The target was the bifunctional UDP-N-acetylglucosamine diphosphorylase/glucosamine-1-phosphate N-acetyltransferase GlmU from Actinomycetota.

Target sequence: MNDRWQLALAERELRARINKQWLANGVTMVDPRQTFIDVTVQIGKDVTLLPGTILQGATVIGDNCEIGPNTRLIDTVVGSGSHVESTVARTSTIGKNAHVGPFANLEPRSSVADNAITSSFYDGQQ

Starting nanobody (VHH) binder, numbered sequentially rather than by an antibody scheme: EVQLVESGGGLVQAGGSLRLFCAASGFDVIFYTIAWLRQAPGKRREWVADIMNVVSTYYADSVKDRFTISRDNAKNTVSLQMNSLKPEDTAIYFCARGKQVNSKGDPRLDEFYDYWGQGTQVTVSS

Predicted structure:
Amino acid sequence: MNDRWQLALAERELRARINKQWLANGVTMVDPRQTFIDVTVQIGKDVTLLPGTILQGATVIGDNCEIGPNTRLIDTVVGSGSHVESTVARTSTIGKNAHVGPFANLEPRSSVADNAITSSFYDGQQ
Amino acid sequence: EVQLVESGGGLVQAGGSLRLFCAASGFDVIFYTIAWLRQAPGKRREWVADIMNVVSTYYADSVKDRFTISRDNAKNTVSLQMNSLKPEDTAIYFCARGKQVNSKGDPRLDEFYDYWGQGTQVTVSS
């Protein structure tokens, strides 16, 4: 039986290896089993990742950010010192020291200003 | 102080190539949309290309497949490789930085940008 079960085991092994490297590099993960990071992602120093965090593609996380819980960032840049909670963002820029979410949905080409505190269910229309 | 300085303009024969550079200081280009716009004599300024990250590059239809925008994060520069140049490409080329506002923006509008370079002249002879 080498079908989708074997693929799942391989993905679990890869995830464990990626997360161990980031933990060794000073990233904090509350639950590494619920933390998903593509090999292409860049993460700064002293970043905390909460459970249900998915970082994909060309995503860049600046220093001292807190990302999660339940947050998916695809090709998105997050400035240093920001907090991003319960948010989906695609091809977006989040400034420094911003507080995004909960329940934000950033469409491509959206931005969040430095020091901004978004409302719940923010969608880039503020 | 935020600054953008364009270079690399000049005179070139039709069919030729040029590479423009935009050197940024006072901010990190990785956290912003950076664009090239151009203004031909007697015409409105028009958007040419922009880059948000390595996979999020956008081009005006008139330059698609001939121009390539790219970014060098270590040098804090954005460049525009212009191939197969036509006399219609003759213009002053400006580098500009997108605002980080709490909204979705339209990069074709001058109000999308908060800082502009001085511009560099590109002249394509027939």

All structures and effects on binding were computed with a model, and none was measured.

## Mutant 1: N53Y

The starting sequence served as the first working design. Its CDR2 residue N53, swapped here for tyrosine, hydrogen-bonded to the backbone of target D75. Predicted affinity decreased sharply, and the swap was dropped. The mutant could not be placed reliably on the target, so there were no new contacts to read. The bulky ring probably could not fit where the small amide had made its bond.

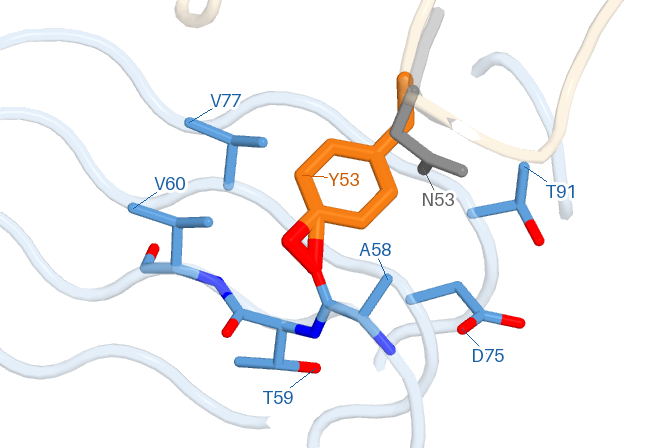
N53Y near target A58, V60, D75 and V77, with the old side chain in gray, the new one in orange and target residues in blue. In every panel, a dashed line is a polar contact in that particular model; the text follows the consensus of the predictions, so the two can differ.

## Mutant 2: S103D

In the binder's CDR3, S103 only grazed target R109, S110, S111, Y122 and G124. With aspartate there, predicted affinity was about the same, and serine stayed. D103 made a backbone-to-backbone hydrogen bond with target S111 and rested against Q126. Any benefit may have been offset by the cost of drawing a charged group partly out of water.

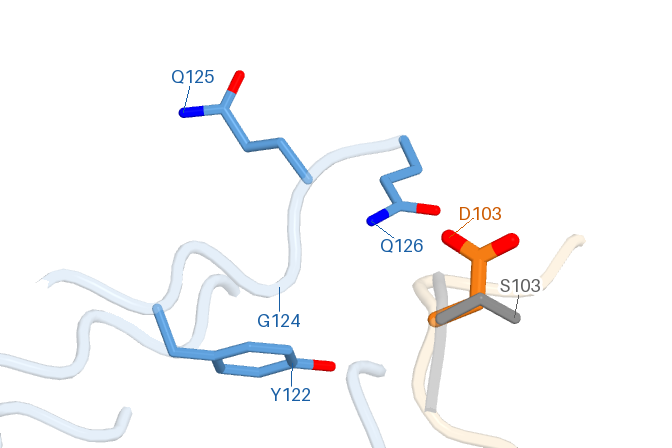
S103D beside target Y122, G124, Q125 and Q126.

## Mutant 3: Q100L

Binder Q100, also in CDR3, made only glancing contact with the target stretches T93 to G95 and S111 to D114. Swapping it for leucine increased predicted affinity, and this mutant became the working design. L100 packed against target T93. Threonine is polar but carries a methyl group, so a compact nonpolar side chain probably found a better seat there than the flexible, polar glutamine had.

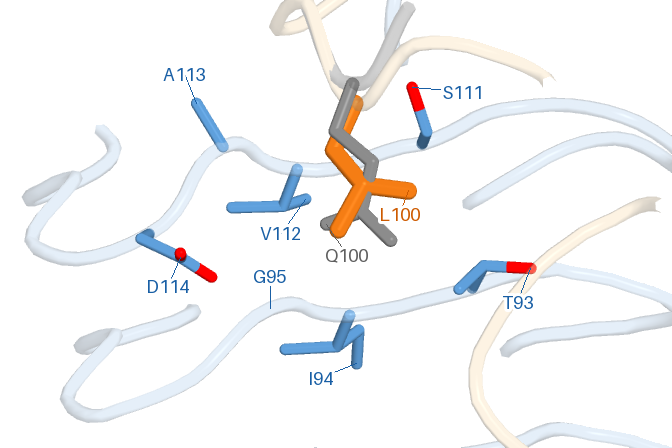
Q100L among target T93 to G95 and S111 to D114.

## Mutant 4: S103G

In the working design, the backbone of binder S103 now hydrogen-bonded to the backbone of target S111. Removing the side chain left predicted affinity essentially unchanged, and the swap was not kept.

G103 retained that bond and made a backbone bond to target Y122, while binder N102 lost its own bond to Y122. Among other shifts, binder K104 gained packing on target S110, and binder G105 lost a backbone bond with target R109. Position 103 seemed to work mainly through its backbone, which glycine also supplies.

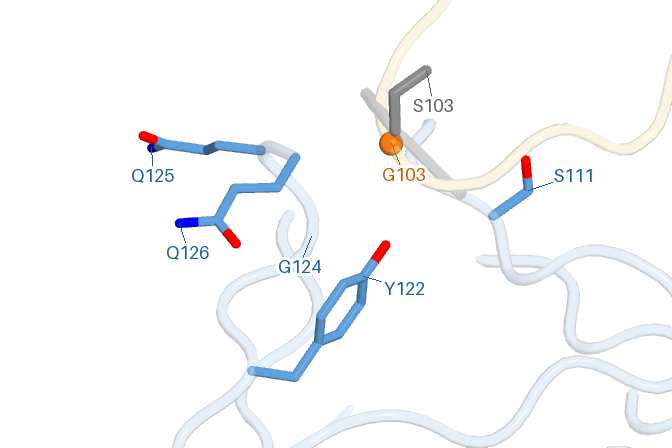
S103G with target S111, Y122 and G124 to Q126.

## Mutant 5: N102Y

Binder N102 tied CDR3 to separate target segments, bonding through its side chain to the backbone of A113 and through its backbone to Y122. Tyrosine brought a large decrease in predicted affinity and was discarded. The model gave no trustworthy arrangement of the complex. A likely explanation is that asparagine fitted a confined space where a long, rigid ring could neither sit nor make the same bond.

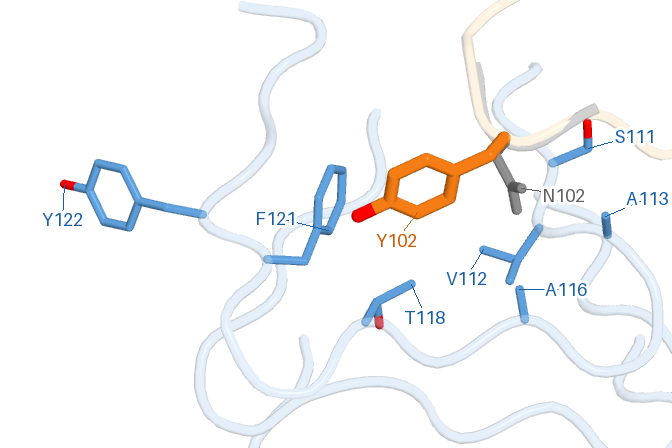
N102Y amid target S111, V112, A113, A116 and Y122.

## Mutant 6: M52L

M52 in the binder's CDR2 lay against target T91 and S92. Predicted affinity increased with leucine, which joined Q100L in the working design. L52 kept the contact with target T91 and exchanged S92 for V77, which binder F31 ceased to pack against. Leucine is branched and less flexible than methionine, and it may have matched the nonpolar valine on this target strand at a smaller cost in lost motion.

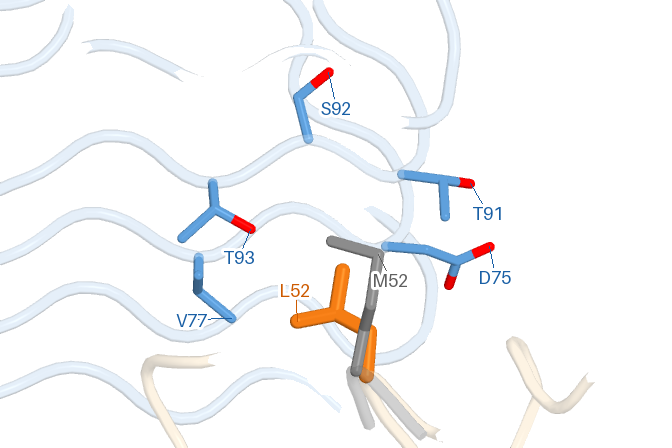
M52L next to target D75, V77 and T91 to T93.

## Mutant 7: V101Y

Binder V101 used its backbone to hydrogen-bond to target S111. When it became tyrosine, predicted affinity decreased, so valine was retained. Y101 made the same bond, and the contacts did not explain the loss. One possibility is that valine, which branches close to the backbone and favors extended conformations, held this part of CDR3 in a more suitable shape.

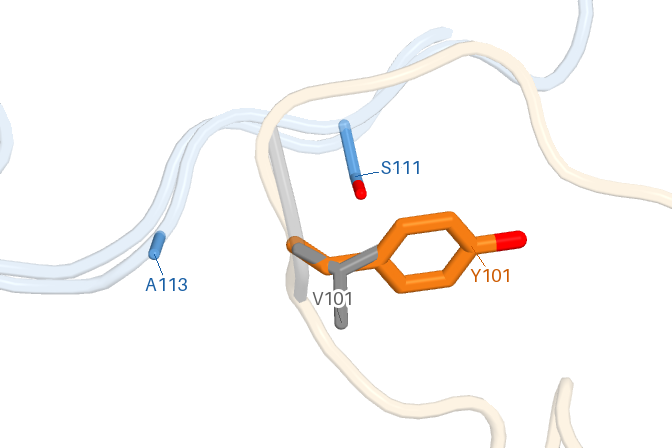
V101Y alongside target S111 and A113.

## Mutant 8: V55A

This swap shortened binder V55, a CDR2 residue that leaned on target D75. A steep decrease in predicted affinity followed, and the working design stayed as it was. No dependable binding pose emerged, leaving the cause uncertain. CDR2 may have relied on the valine's bulk in this particular sequence, but an unresolved pose is weak evidence about any single contact.

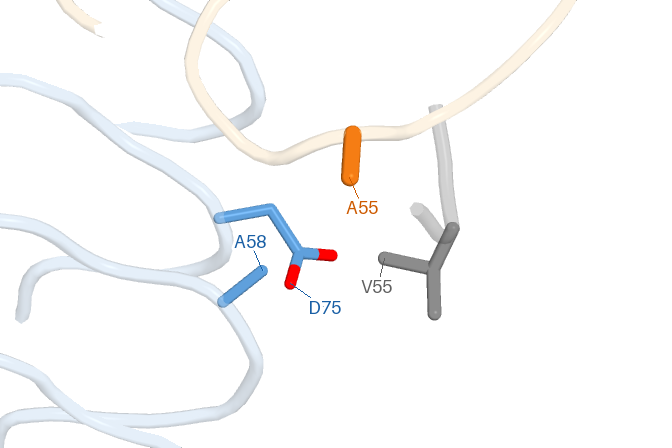
V55A near target A58 and D75, with the mutant laid onto the working design's pose.

## Mutant 9: N102D

By now binder N102 packed against target A113 and bonded to its backbone, while its own backbone bonded to target S111 and Y122. Aspartate, similar in shape but negatively charged, decreased predicted affinity and was set aside.

D102 kept the hydrogen bonds to target A113 and Y122 but lost the S111 bond and the A113 packing. Elsewhere, binder F31 regained target V77. Since size hardly changed, the site probably preferred a neutral amide, which can donate hydrogen bonds and is easier to bury than a carboxylate.

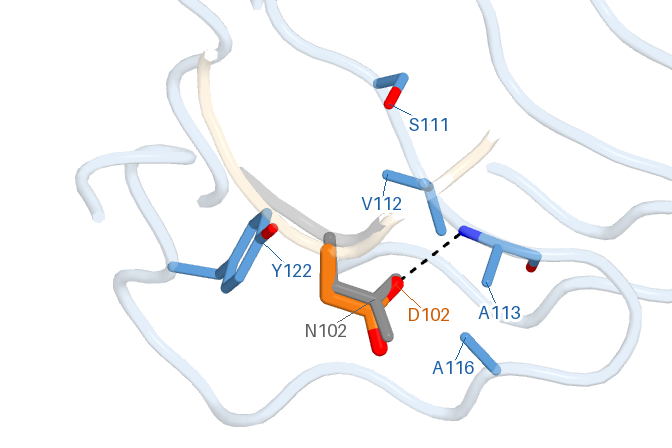
N102D surrounded by target S111 to A113, A116 and Y122.

## Mutant 10: G98L

G98, near the start of the binder's CDR3, had no lasting contact with the target. Leucine increased predicted affinity and was carried forward with M52L+Q100L. L98 made no steady target contact either, although binder F31 picked up packing on target V77. The effect was presumably indirect: replacing a flexible glycine could have restrained the loop or filled space within the nanobody.

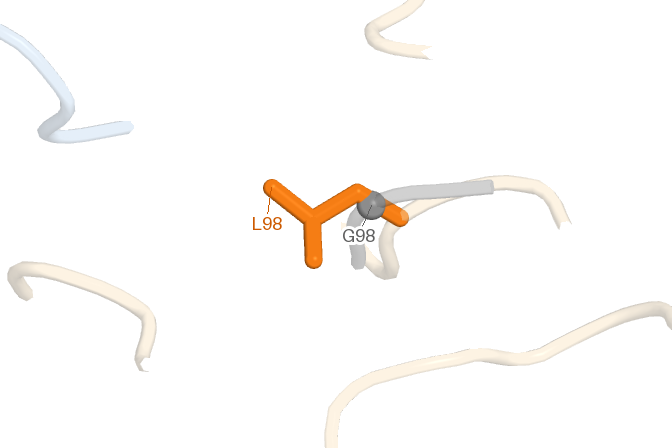
G98L in the binder, with no target residue close enough to be drawn.

## Mutant 11: N53G

Binder N53 sat against target A58 and still hydrogen-bonded to the backbone of target D75. Predicted affinity decreased on swapping it for glycine, and asparagine remained.

G53 merely brushed target A58, V60 and V77, and its neighbors rearranged. Binder V54 gained packing and a backbone bond with target A58, and binder Y58 traded packing on target R109 for a bond to T91. Binder F31 and V55 lost their packing on target V78 and D75, respectively. These shifts suggested that the asparagine had helped position the surrounding loop.

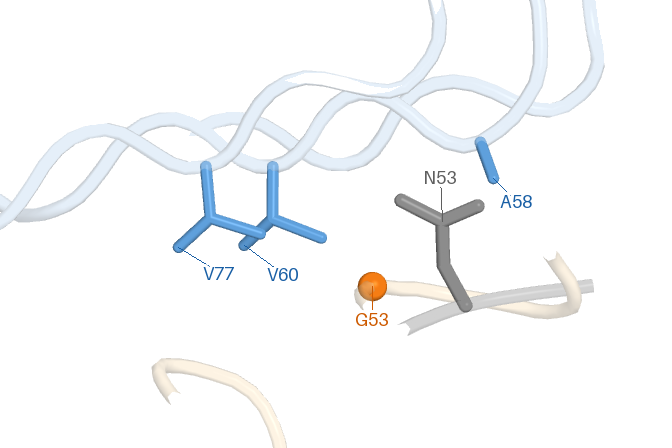
N53G near target A58, V60 and V77, with the old binder laid onto the new pose.

## Mutant 12: G105P

Binder G105 in CDR3 lay just within reach of target R109. The swap to proline produced an increase in predicted affinity and entered the working design. P105 itself touched target R109 and S111 only lightly. Binder S103 gained a backbone hydrogen bond to S111, while binder L100 lost its packing on that residue. Proline's ring restricts the backbone, so it may have preset the loop in its binding shape.

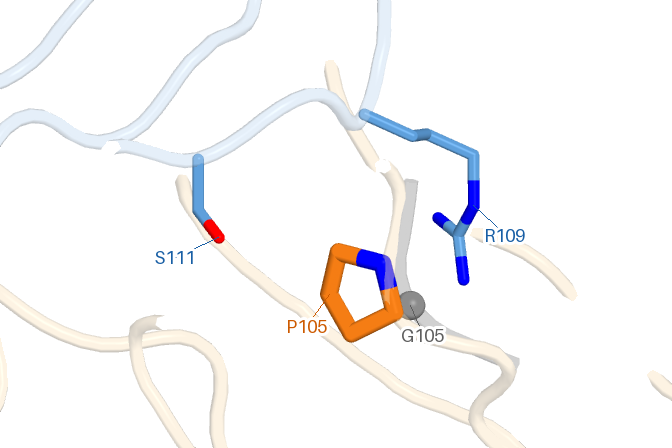
G105P beside target R109 and S111.

## Mutant 13: S103G

With proline nearby, binder S103 hydrogen-bonded through its backbone to target S111 and Y122. Glycine in this setting made no appreciable difference to predicted affinity, and serine was kept. G103 preserved the backbone pairing with target S111 and the bond to Y122 but lost the additional S111 bond, while binder K104 gained packing on target S110. Once more, the serine side chain appeared dispensable.

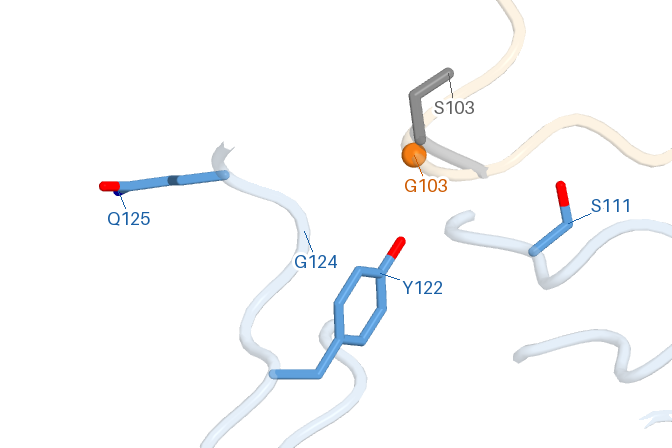
S103G with target S111, Y122, G124 and Q125.

## Mutant 14: L100F

Binder L100 rested on target T93. Enlarging it to phenylalanine decreased predicted affinity, so leucine stayed.

F100 reached target G95 and A113 as well as T93, and binder L52 and P105 gained packing on target T93 and S111, respectively. However, binder F31 lost target V78, and binder S103 lost a bond to target S111. The ring may have won its extra contacts by nudging other parts of the interface out of place.

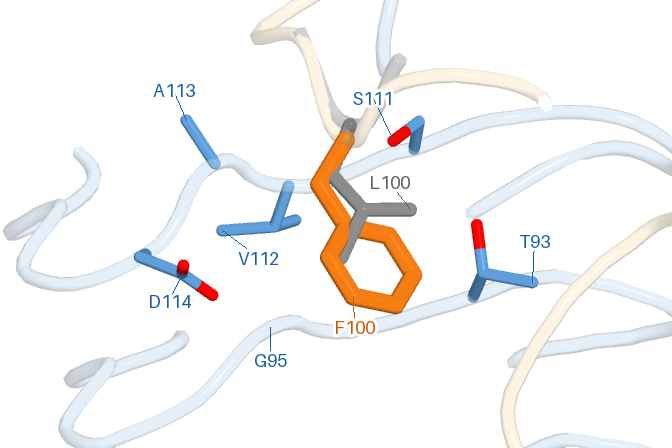
L100F among target T93, G95 and S111 to D114.

## Mutant 15: V55A

Binder V55 still packed against target D75 when alanine was tried in a working design that now included G98L+G105P. This time predicted affinity held roughly steady, and the swap was not adopted. A55 kept the contact with D75, and binder K104 gained packing on target S110. The contrast with mutant 8 suggested that the CDR3 swaps had made the modelled complex more tolerant of a small loss in CDR2.

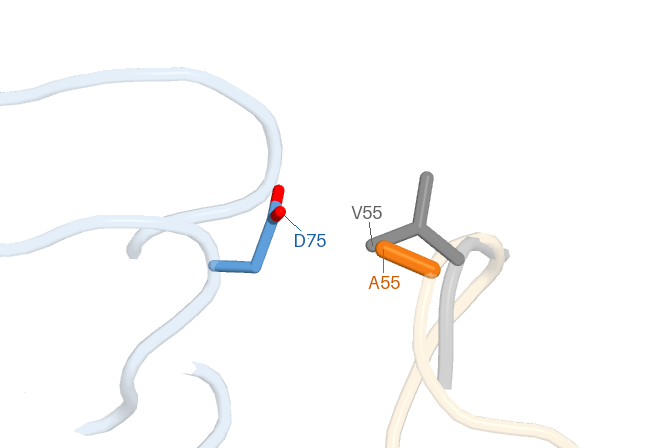
V55A next to target D75.

## Mutant 16: V101I

The backbone of binder V101 now hydrogen-bonded to both target S111 and the backbone of target V112. Predicted affinity scarcely moved with isoleucine, and the working design kept valine. I101 preserved the same bonds. Isoleucine shares valine's branching next to the backbone, so it plausibly supported the same loop shape while its extra carbon added little.

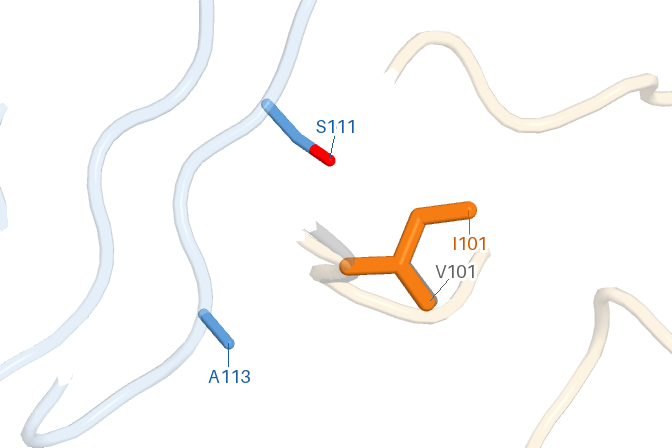
V101I alongside target S111 and A113.

## Mutant 17: V101Y

Tyrosine was then put in place of the same binder V101, with its backbone bonds to target S111 and V112. As in mutant 7, predicted affinity decreased and the swap was dropped. Those bonds survived, so the contacts again offered no explanation. Together with the isoleucine result, this pointed to a preference for a compact, branched side chain over a large aromatic one.

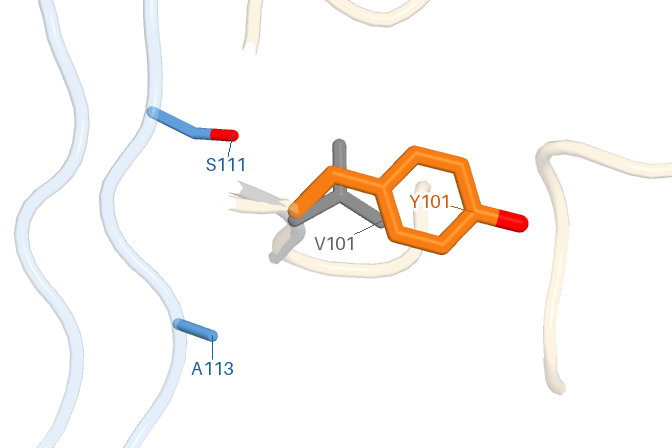
V101Y near target S111 and A113.

## The final design and what the target favors

The best design carried M52L+G98L+Q100L+G105P. Its predicted affinity was far higher than that of the start, and its interface was modelled with confidence.

Final sequence: EVQLVESGGGLVQAGGSLRLFCAASGFDVIFYTIAWLRQAPGKRREWVADILNVVSTYYADSVKDRFTISRDNAKNTVSLQMNSLKPEDTAIYFCARLKLVNSKPDPRLDEFYDYWGQGTQVTVSS

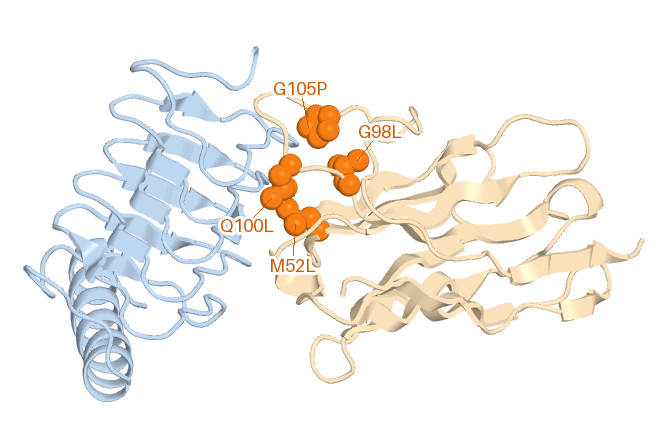
The whole final complex, with the target in pale blue, the binder in pale orange and the side chains that differ from the start as orange spheres.

The predictions favored a CDR3 that hydrogen-bonded through the backbone of positions 101 to 104 to the target loop residues S111, V112, Y122 and G124. Within that loop, they preferred asparagine at 102 to bond with target A113, leucine at 100 against target T93, and valine or isoleucine at 101. Position 103 accepted serine, glycine or aspartate. Leucine at 98 and proline at 105 each outperformed glycine with little or no target contact, probably by shaping the loop.

Around the target's V77 and V78 strand and nearby V60, the favored design supplied nonpolar side chains: L52 in CDR2, and I30 and F31 in CDR1. Asparagine was preferred at binder position 53 for its bond to the backbone of target D75, and valine was the safer choice at 55, where tolerance of alanine depended on the rest of the sequence. Target R109 formed a salt bridge with binder D50 and packed against binder Y58 and K104, although these positions, like those in CDR1, were never varied.

The predictions argued against aromatic rings at binder positions 53, 100, 101 and 102, a negative charge at 102, and removal of the side chain at 53. They favored modestly sized nonpolar side chains for packing, neutral amides facing the target's backbone, and residues likely to keep CDR3 steady.